Sequence variants of a nanobody against NADH dehydrogenase 1 alpha subcomplex subunit 2

The target is NADH dehydrogenase [ubiquinone] 1 alpha subcomplex subunit 2.

Target sequence: MAAAAVVRGIGSNLSKNLREIRLHLCQISAASQGTRDFIEQHYVTLKKANPQFPILIRECSGVQPVLWARYGFGKEHSVSLDNMSAEQVAKALETVVNAKP

Starting nanobody, numbered sequentially along the chain: EVQLVESGGGVVQPGRSLRLSCAASGFSFVFYFMHWVRQAPGKGLEWIGNIFSADMINYNPSLKSLVTISRDDSTNTLYLQMNSLRAEDTAIYYCARNGFGISSTKVEEFASWGKGTLVTVSS

Predicted starting complex, target first:
Amino acid sequence: MAAAAVVRGIGSNLSKNLREIRLHLCQISAASQGTRDFIEQHYVTLKKANPQFPILIRECSGVQPVLWARYGFGKEHSVSLDNMSAEQVAKALETVVNAKP
Amino acid sequence: EVQLVESGGGVVQPGRSLRLSCAASGFSFVFYFMHWVRQAPGKGLEWIGNIFSADMINYNPSLKSLVTISRDDSTNTLYLQMNSLRAEDTAIYYCARNGFGISSTKVEEFASWGKGTLVTVSS
């Protein structure tokens, strides 16, 4: 619900400053539950609004969830998603979308 | 090089308010959880809270009613507003940063620290 509003606000603007995002997560851990929920609930909406934008999902055993953001000129940054709810994951994504590194 | 510089400390009367600042440089401030920590004389480090964004702020439950954390990403500055100060709030106040991709609230895991600013609450 609140995550859906954040995703609506992002709309088609993933590529505003970003070239790619990657979501790293564990397929079963509690620490990644919000990241899994976010993907399940909102990935399709984001992809439909941003069909040319790379959104990469990487599941690995035992990893803490991380949002990786690639900007132009090889610049990359990451944000921990550890123990975040789906709403918090959406807000972290919004911060990254609007950042100007 | 990562630099964190606290300011705004000093002697203040009980019941008064004080705003501390932490100027950050040498890293992309917007991507990091930033923390406030204090150490009262003869005591251990006490985590006050952290902030990632205006919508993502966490507080030590015992201090939540006394403090407000904010940040200004356009000036790379972290703030701590303290209200209704008491003698027990006398401490060195530090700002700190997690390592890359980390959001732990455990003070032993923080990657970079400021030198601190002393707040003395005294009549």

All structures and binding outcomes described here are computed rather than measured.

The combination of Phe52Thr in the binder's CDR2 and Phe100Trp in its CDR3 is predicted to strongly disfavor binding. In the starting design, Phe52 rests against target Val79, Ala92 and Thr95, and Phe100 against target Trp68, His77 and Ser78. The variant cannot be placed reliably on the target, and the loss cannot be assigned to either mutation. The starting sequence remains the working design.

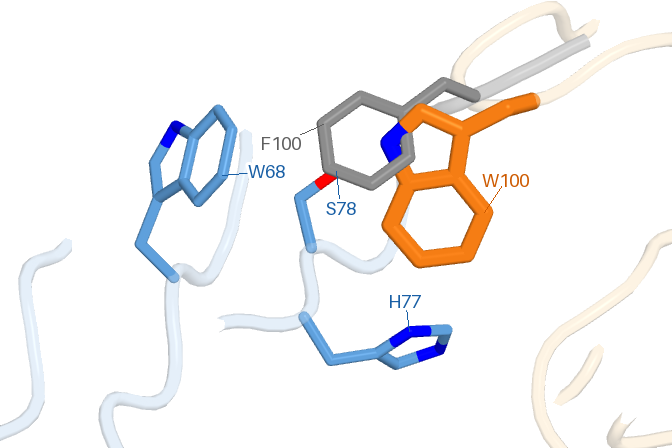
Phe100Trp, with the old side chain in gray, the new one in orange, and target Trp68, His77 and Ser78 in blue. Each close-up shows one of several predicted models, with close polar atoms joined by dashes; the description keeps to bonds found in a majority of the models.

Against the target, Ser28Asn in CDR1 with Gly101Leu in CDR3 makes for a much worse predicted binder. Ser28 only grazes target His77, and Gly101 lightly touches target Val66, Ser78 and Ser80. These faint contacts do not explain so large a loss, and the variant yields no dependable complex to inspect.

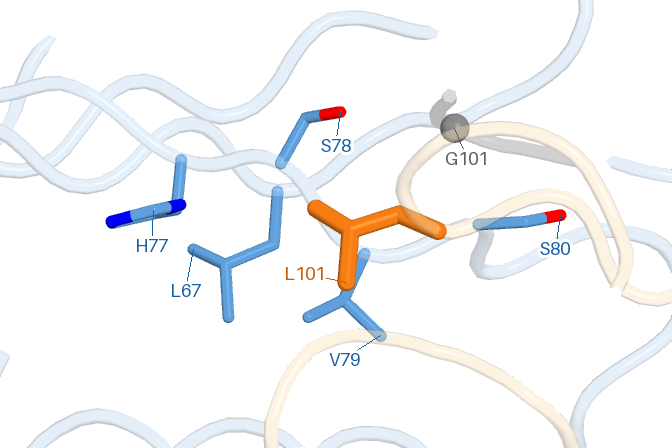
Gly101Leu, overlaid on the earlier design's pose, near target Leu67 and His77 through Ser80.

The model estimates that Ser28Asn alone diminishes binding. Its bound pose is uncertain, so what becomes of the light contact with target His77 is unknown. The loss is smaller than for the preceding pair, which suggests that Gly101Leu adds a penalty of its own.

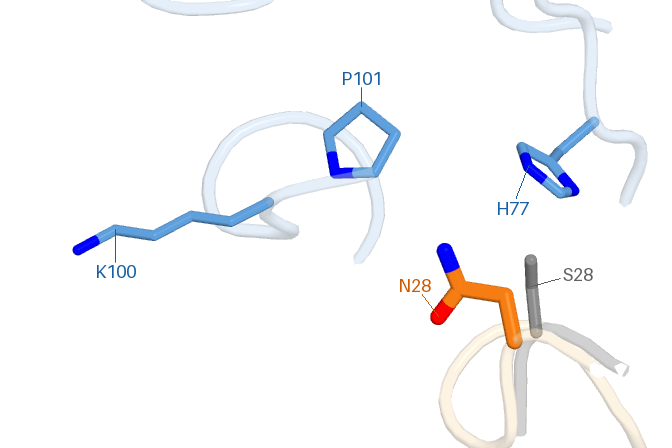
Ser28Asn beside target His77, Lys100 and Pro101.

Once Phe31Tyr is in CDR1, affinity is expected to be lower. Phe31 sits among target Tyr71, His77, Val79, Val96, Ala99 and Pro101, a largely nonpolar group. Tyrosine adds only a hydroxyl, which may be costly to bury there, although the variant has no trustworthy pose to confirm this.

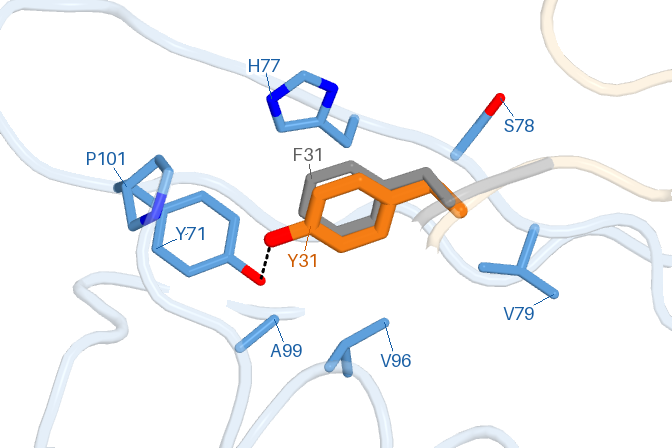
Phe31Tyr among target Tyr71, His77, Val79, Val96, Ala99 and Pro101.

Phe52Leu within the binder's CDR2 is computed to disfavor binding. The phenyl ring lies across target Val79 on a strand and Ala92 and Thr95 on a helix, whereas the leucine variant has no well-defined placement. Leucine is also hydrophobic, so the ring's size or flat shape probably matters.

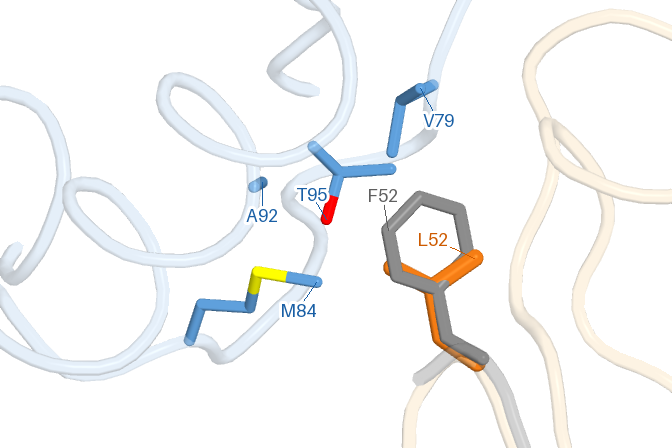
Phe52Leu facing target Val79, Met84, Ala92 and Thr95.

Ser28Asp in CDR1 with Met56Ile in CDR2 makes for a much better predicted binder. Asp28 packs against target His77 and forms a hydrogen bond to it, where serine made only glancing contact. Since the similarly sized asparagine fares poorly, the negative charge may matter. Ile56 keeps methionine's contacts with target Met84 and Gln88 and adds Ala92, perhaps because its branched side chain fits the helix more closely. Neither mutation is tested alone, so the gain belongs to the pair, and both enter the working design.

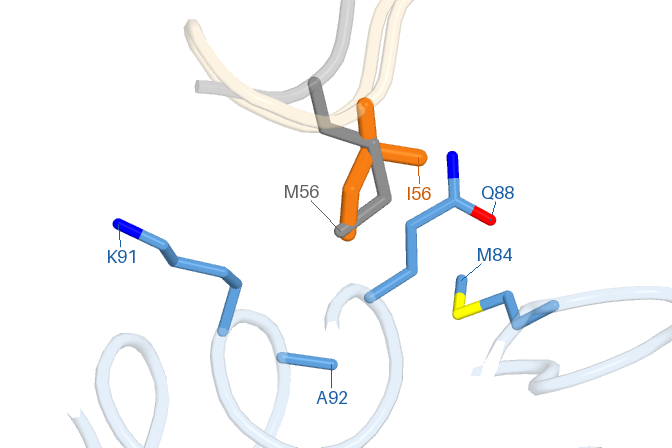
Met56Ile beside target Met84, Gln88, Lys91 and Ala92.

By the model's estimate, Phe31Asn in CDR1 sharply diminishes binding. In the working design, Phe31 contacts target Tyr71, His77, Val96, Ala99 and Pro101. No reliable complex emerges with asparagine, whose short, polar side chain is probably unable to replace the ring's nonpolar packing.

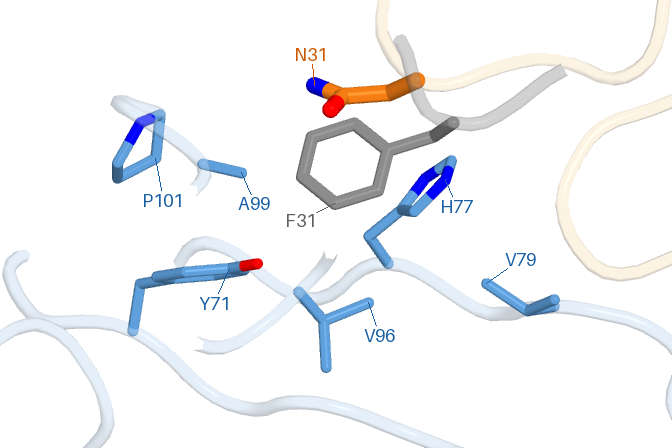
Phe31Asn among target Tyr71, His77, Val79, Val96, Ala99 and Pro101.

With Phe52Asn in CDR2, predicted affinity is far lower. Phe52 covers target Val79, Ala92 and Thr95, and the model cannot settle on a pose without it. Asparagine gives up both the ring and its hydrophobicity, which may be why this setback is larger than leucine's in the starting design.

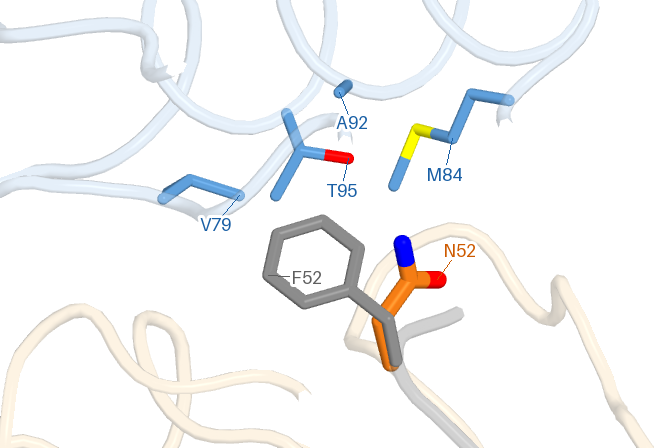
Phe52Asn, overlaid on the earlier design's pose, facing target Val79, Met84, Ala92 and Thr95.

Gly101His within CDR3 has a neutral influence on predicted binding. Glycine brushes target Ser78 and Ser80, while histidine instead lies against target Trp68. The position can evidently hold a larger residue in this setting, but the new contact brings no clear advantage, and the working design keeps glycine.

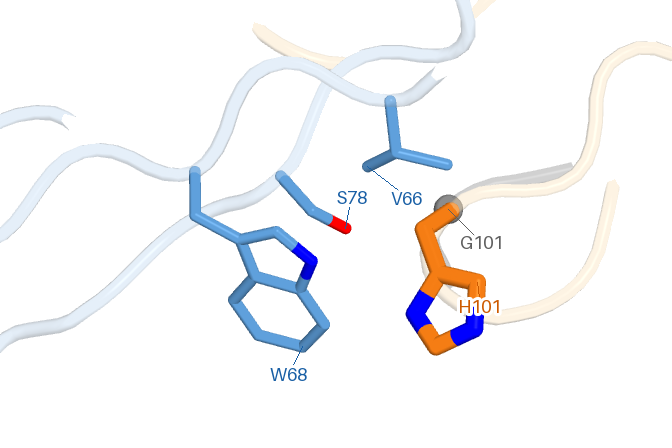
Gly101His near target Val66, Trp68 and Ser78.

Phe33Tyr in CDR1 makes for an essentially unchanged binder in the prediction. Phe33 leans on target Met84, whereas Tyr33 contacts target Ser80 and forms a hydrogen bond to its backbone. One interaction seems to be traded for another of similar worth, and Phe33 stays.

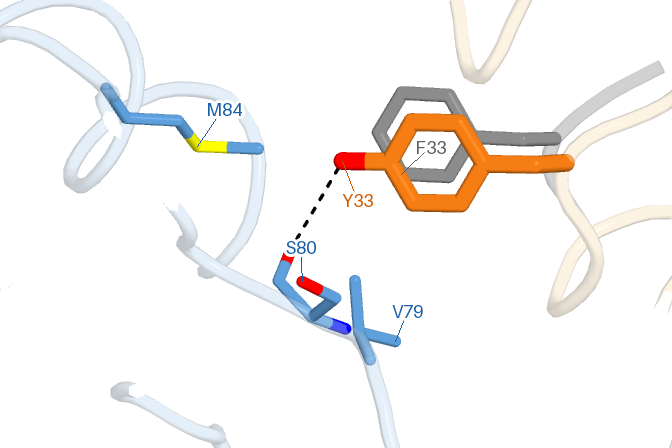
Phe33Tyr beside target Val79, Ser80 and Met84.

The model estimates that Phe100His in CDR3 boosts binding. Phenylalanine packs against target Trp68, His77 and Ser78, while histidine retains only a faint contact with Ser78. The reduced contact does not explain the gain, though an effect on the loop's conformation is possible. His100 joins the working design.

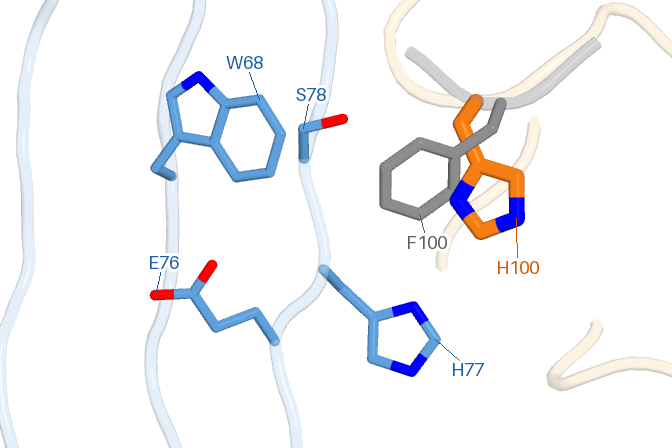
Phe100His near target Trp68, Glu76, His77 and Ser78.

Once Phe31Gln is in CDR1, affinity is expected to be much lower. The ring's packing with target Tyr71, His77, Val96, Ala99 and Pro101 gives way to an uncertain pose. Glutamine reaches further than asparagine, but extra length apparently does not make an amide suit this mostly nonpolar site.

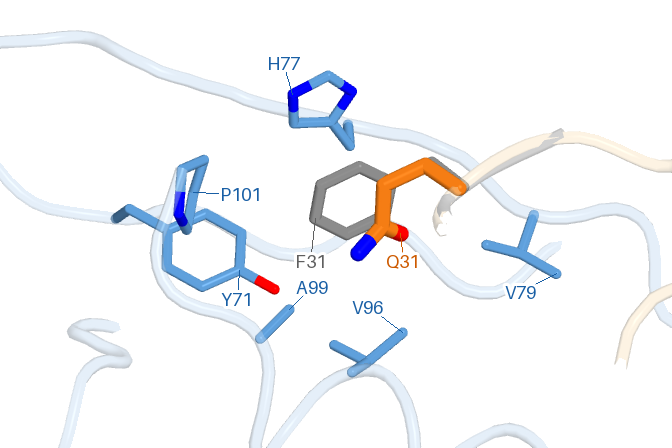
Phe31Gln, overlaid on the earlier design's pose, among target Tyr71, His77, Val96, Ala99 and Pro101.

Together, Ile56Leu in CDR2 and Gly101Phe in CDR3 are predicted to strongly disfavor binding. Ile56 contacts target Met84, Gln88 and Ala92, and Gly101 now makes a backbone hydrogen bond with target Ser78. The variant cannot be positioned with confidence. Altered branching at 56 could loosen the packing, or a ring at 101 could disturb the hydrogen bond, but the two effects cannot be separated.

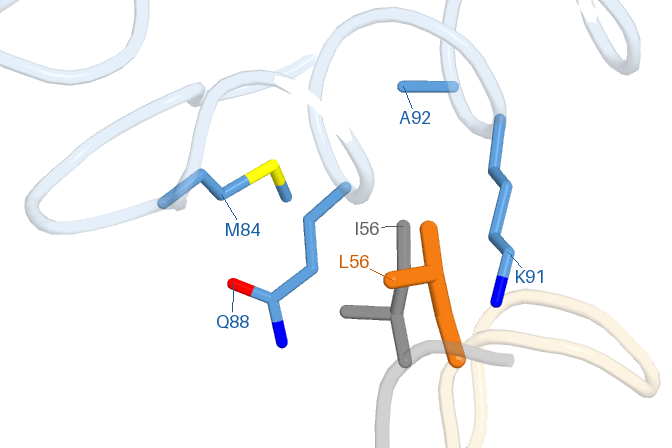
Ile56Leu beside target Met84, Gln88, Lys91 and Ala92.

Ile102His with Ser103Tyr, both in CDR3, makes for a binder of about the same predicted strength. Ile102 grazes target Ser80, while His102 has no consistent partner. Tyr103 replaces serine's hydrogen bond to target Ser80 with packing, and binder Phe33 also comes to rest on that residue. These changes may offset one another, and neither mutation is kept.

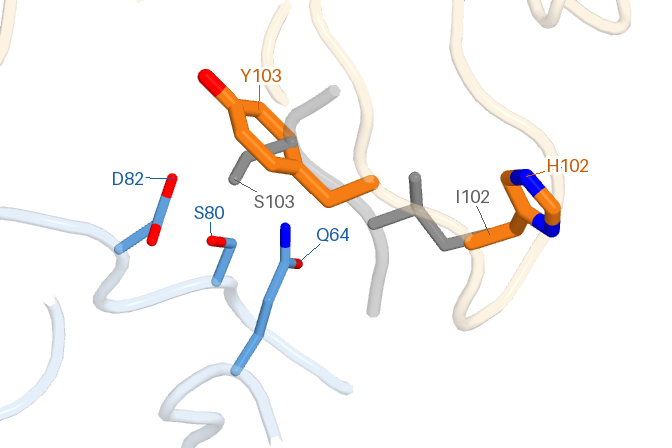
Ser103Tyr and Ile102His, with the old binder overlaid on the new pose, near target Gln64, Ser80 and Asp82.

The model estimates that Phe31Asp in CDR1 with Ile102Tyr in CDR3 greatly diminishes binding. No credible pose is obtained. Phe31 is surrounded by target Tyr71, His77, Val96, Ala99 and Pro101, whereas Ile102 scarcely meets target Ser80. A charge in the nonpolar site is the likelier cause, given the other results at 31, but this variant does not isolate it.

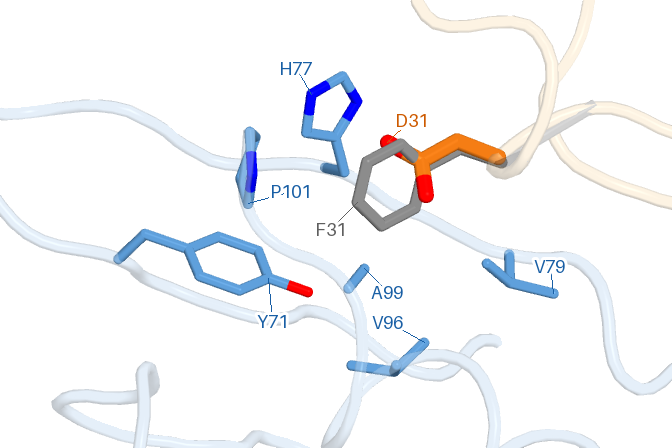
Phe31Asp, overlaid on the earlier design's pose, among target Tyr71, His77, Val96, Ala99 and Pro101.

With His100Pro in CDR3, predicted affinity is higher. Both residues only skim target Ser78, so their contacts do not account for the difference. Proline restricts the backbone and may favor a loop shape suited to binding. The mutation is carried forward.

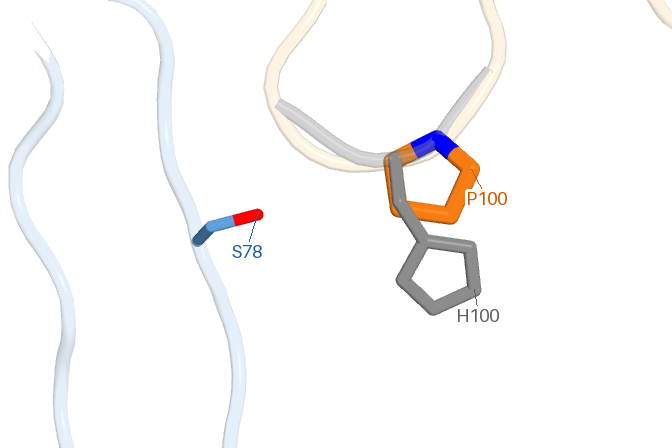
His100Pro beside target Ser78.

The best design overall carries Ser28Asp, Met56Ile and Phe100Pro relative to the start. It is predicted to bind far better than the starting nanobody, and its interface is modelled with confidence.

Final sequence: EVQLVESGGGVVQPGRSLRLSCAASGFDFVFYFMHWVRQAPGKGLEWIGNIFSADIINYNPSLKSLVTISRDDSTNTLYLQMNSLRAEDTAIYYCARNGPGISSTKVEEFASWGKGTLVTVSS

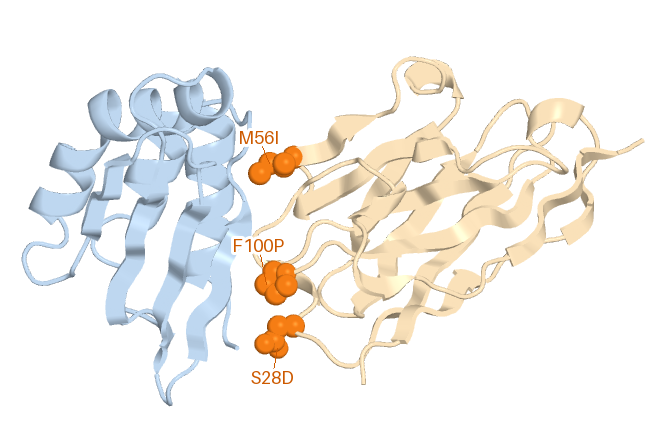
The final complex, with the target in pale blue, the binder in pale orange and side chains that differ from the start as orange spheres.

For this target, the predictions favor a binder anchored by two phenylalanines: Phe31 among target Tyr71, His77, Val96, Ala99 and Pro101, and Phe52 across target Val79, Ala92 and Thr95. They also favor, as a pair, aspartate at 28 to hydrogen bond with target His77 and isoleucine at 56 to pack against target Met84 and Gln88. Binder Asp55, which is never varied, forms a salt bridge with target Lys91 in the final model.

In CDR3, the predictions prefer proline at 100 to histidine or phenylalanine despite its minimal contact, alongside Gly101, whose backbone hydrogen bonds to that of target Ser78. Binder Phe33 on target Met84 and binder Ser103 on target Ser80 appear less demanding, since each tolerates tyrosine, the latter together with His102. The changes to avoid are polar substitutions at 31, even tyrosine, smaller or polar side chains at 52, and asparagine at 28. Bulky hydrophobic residues at 101 also warrant caution, although they are tested only in pairs and histidine there is neutral in an earlier design.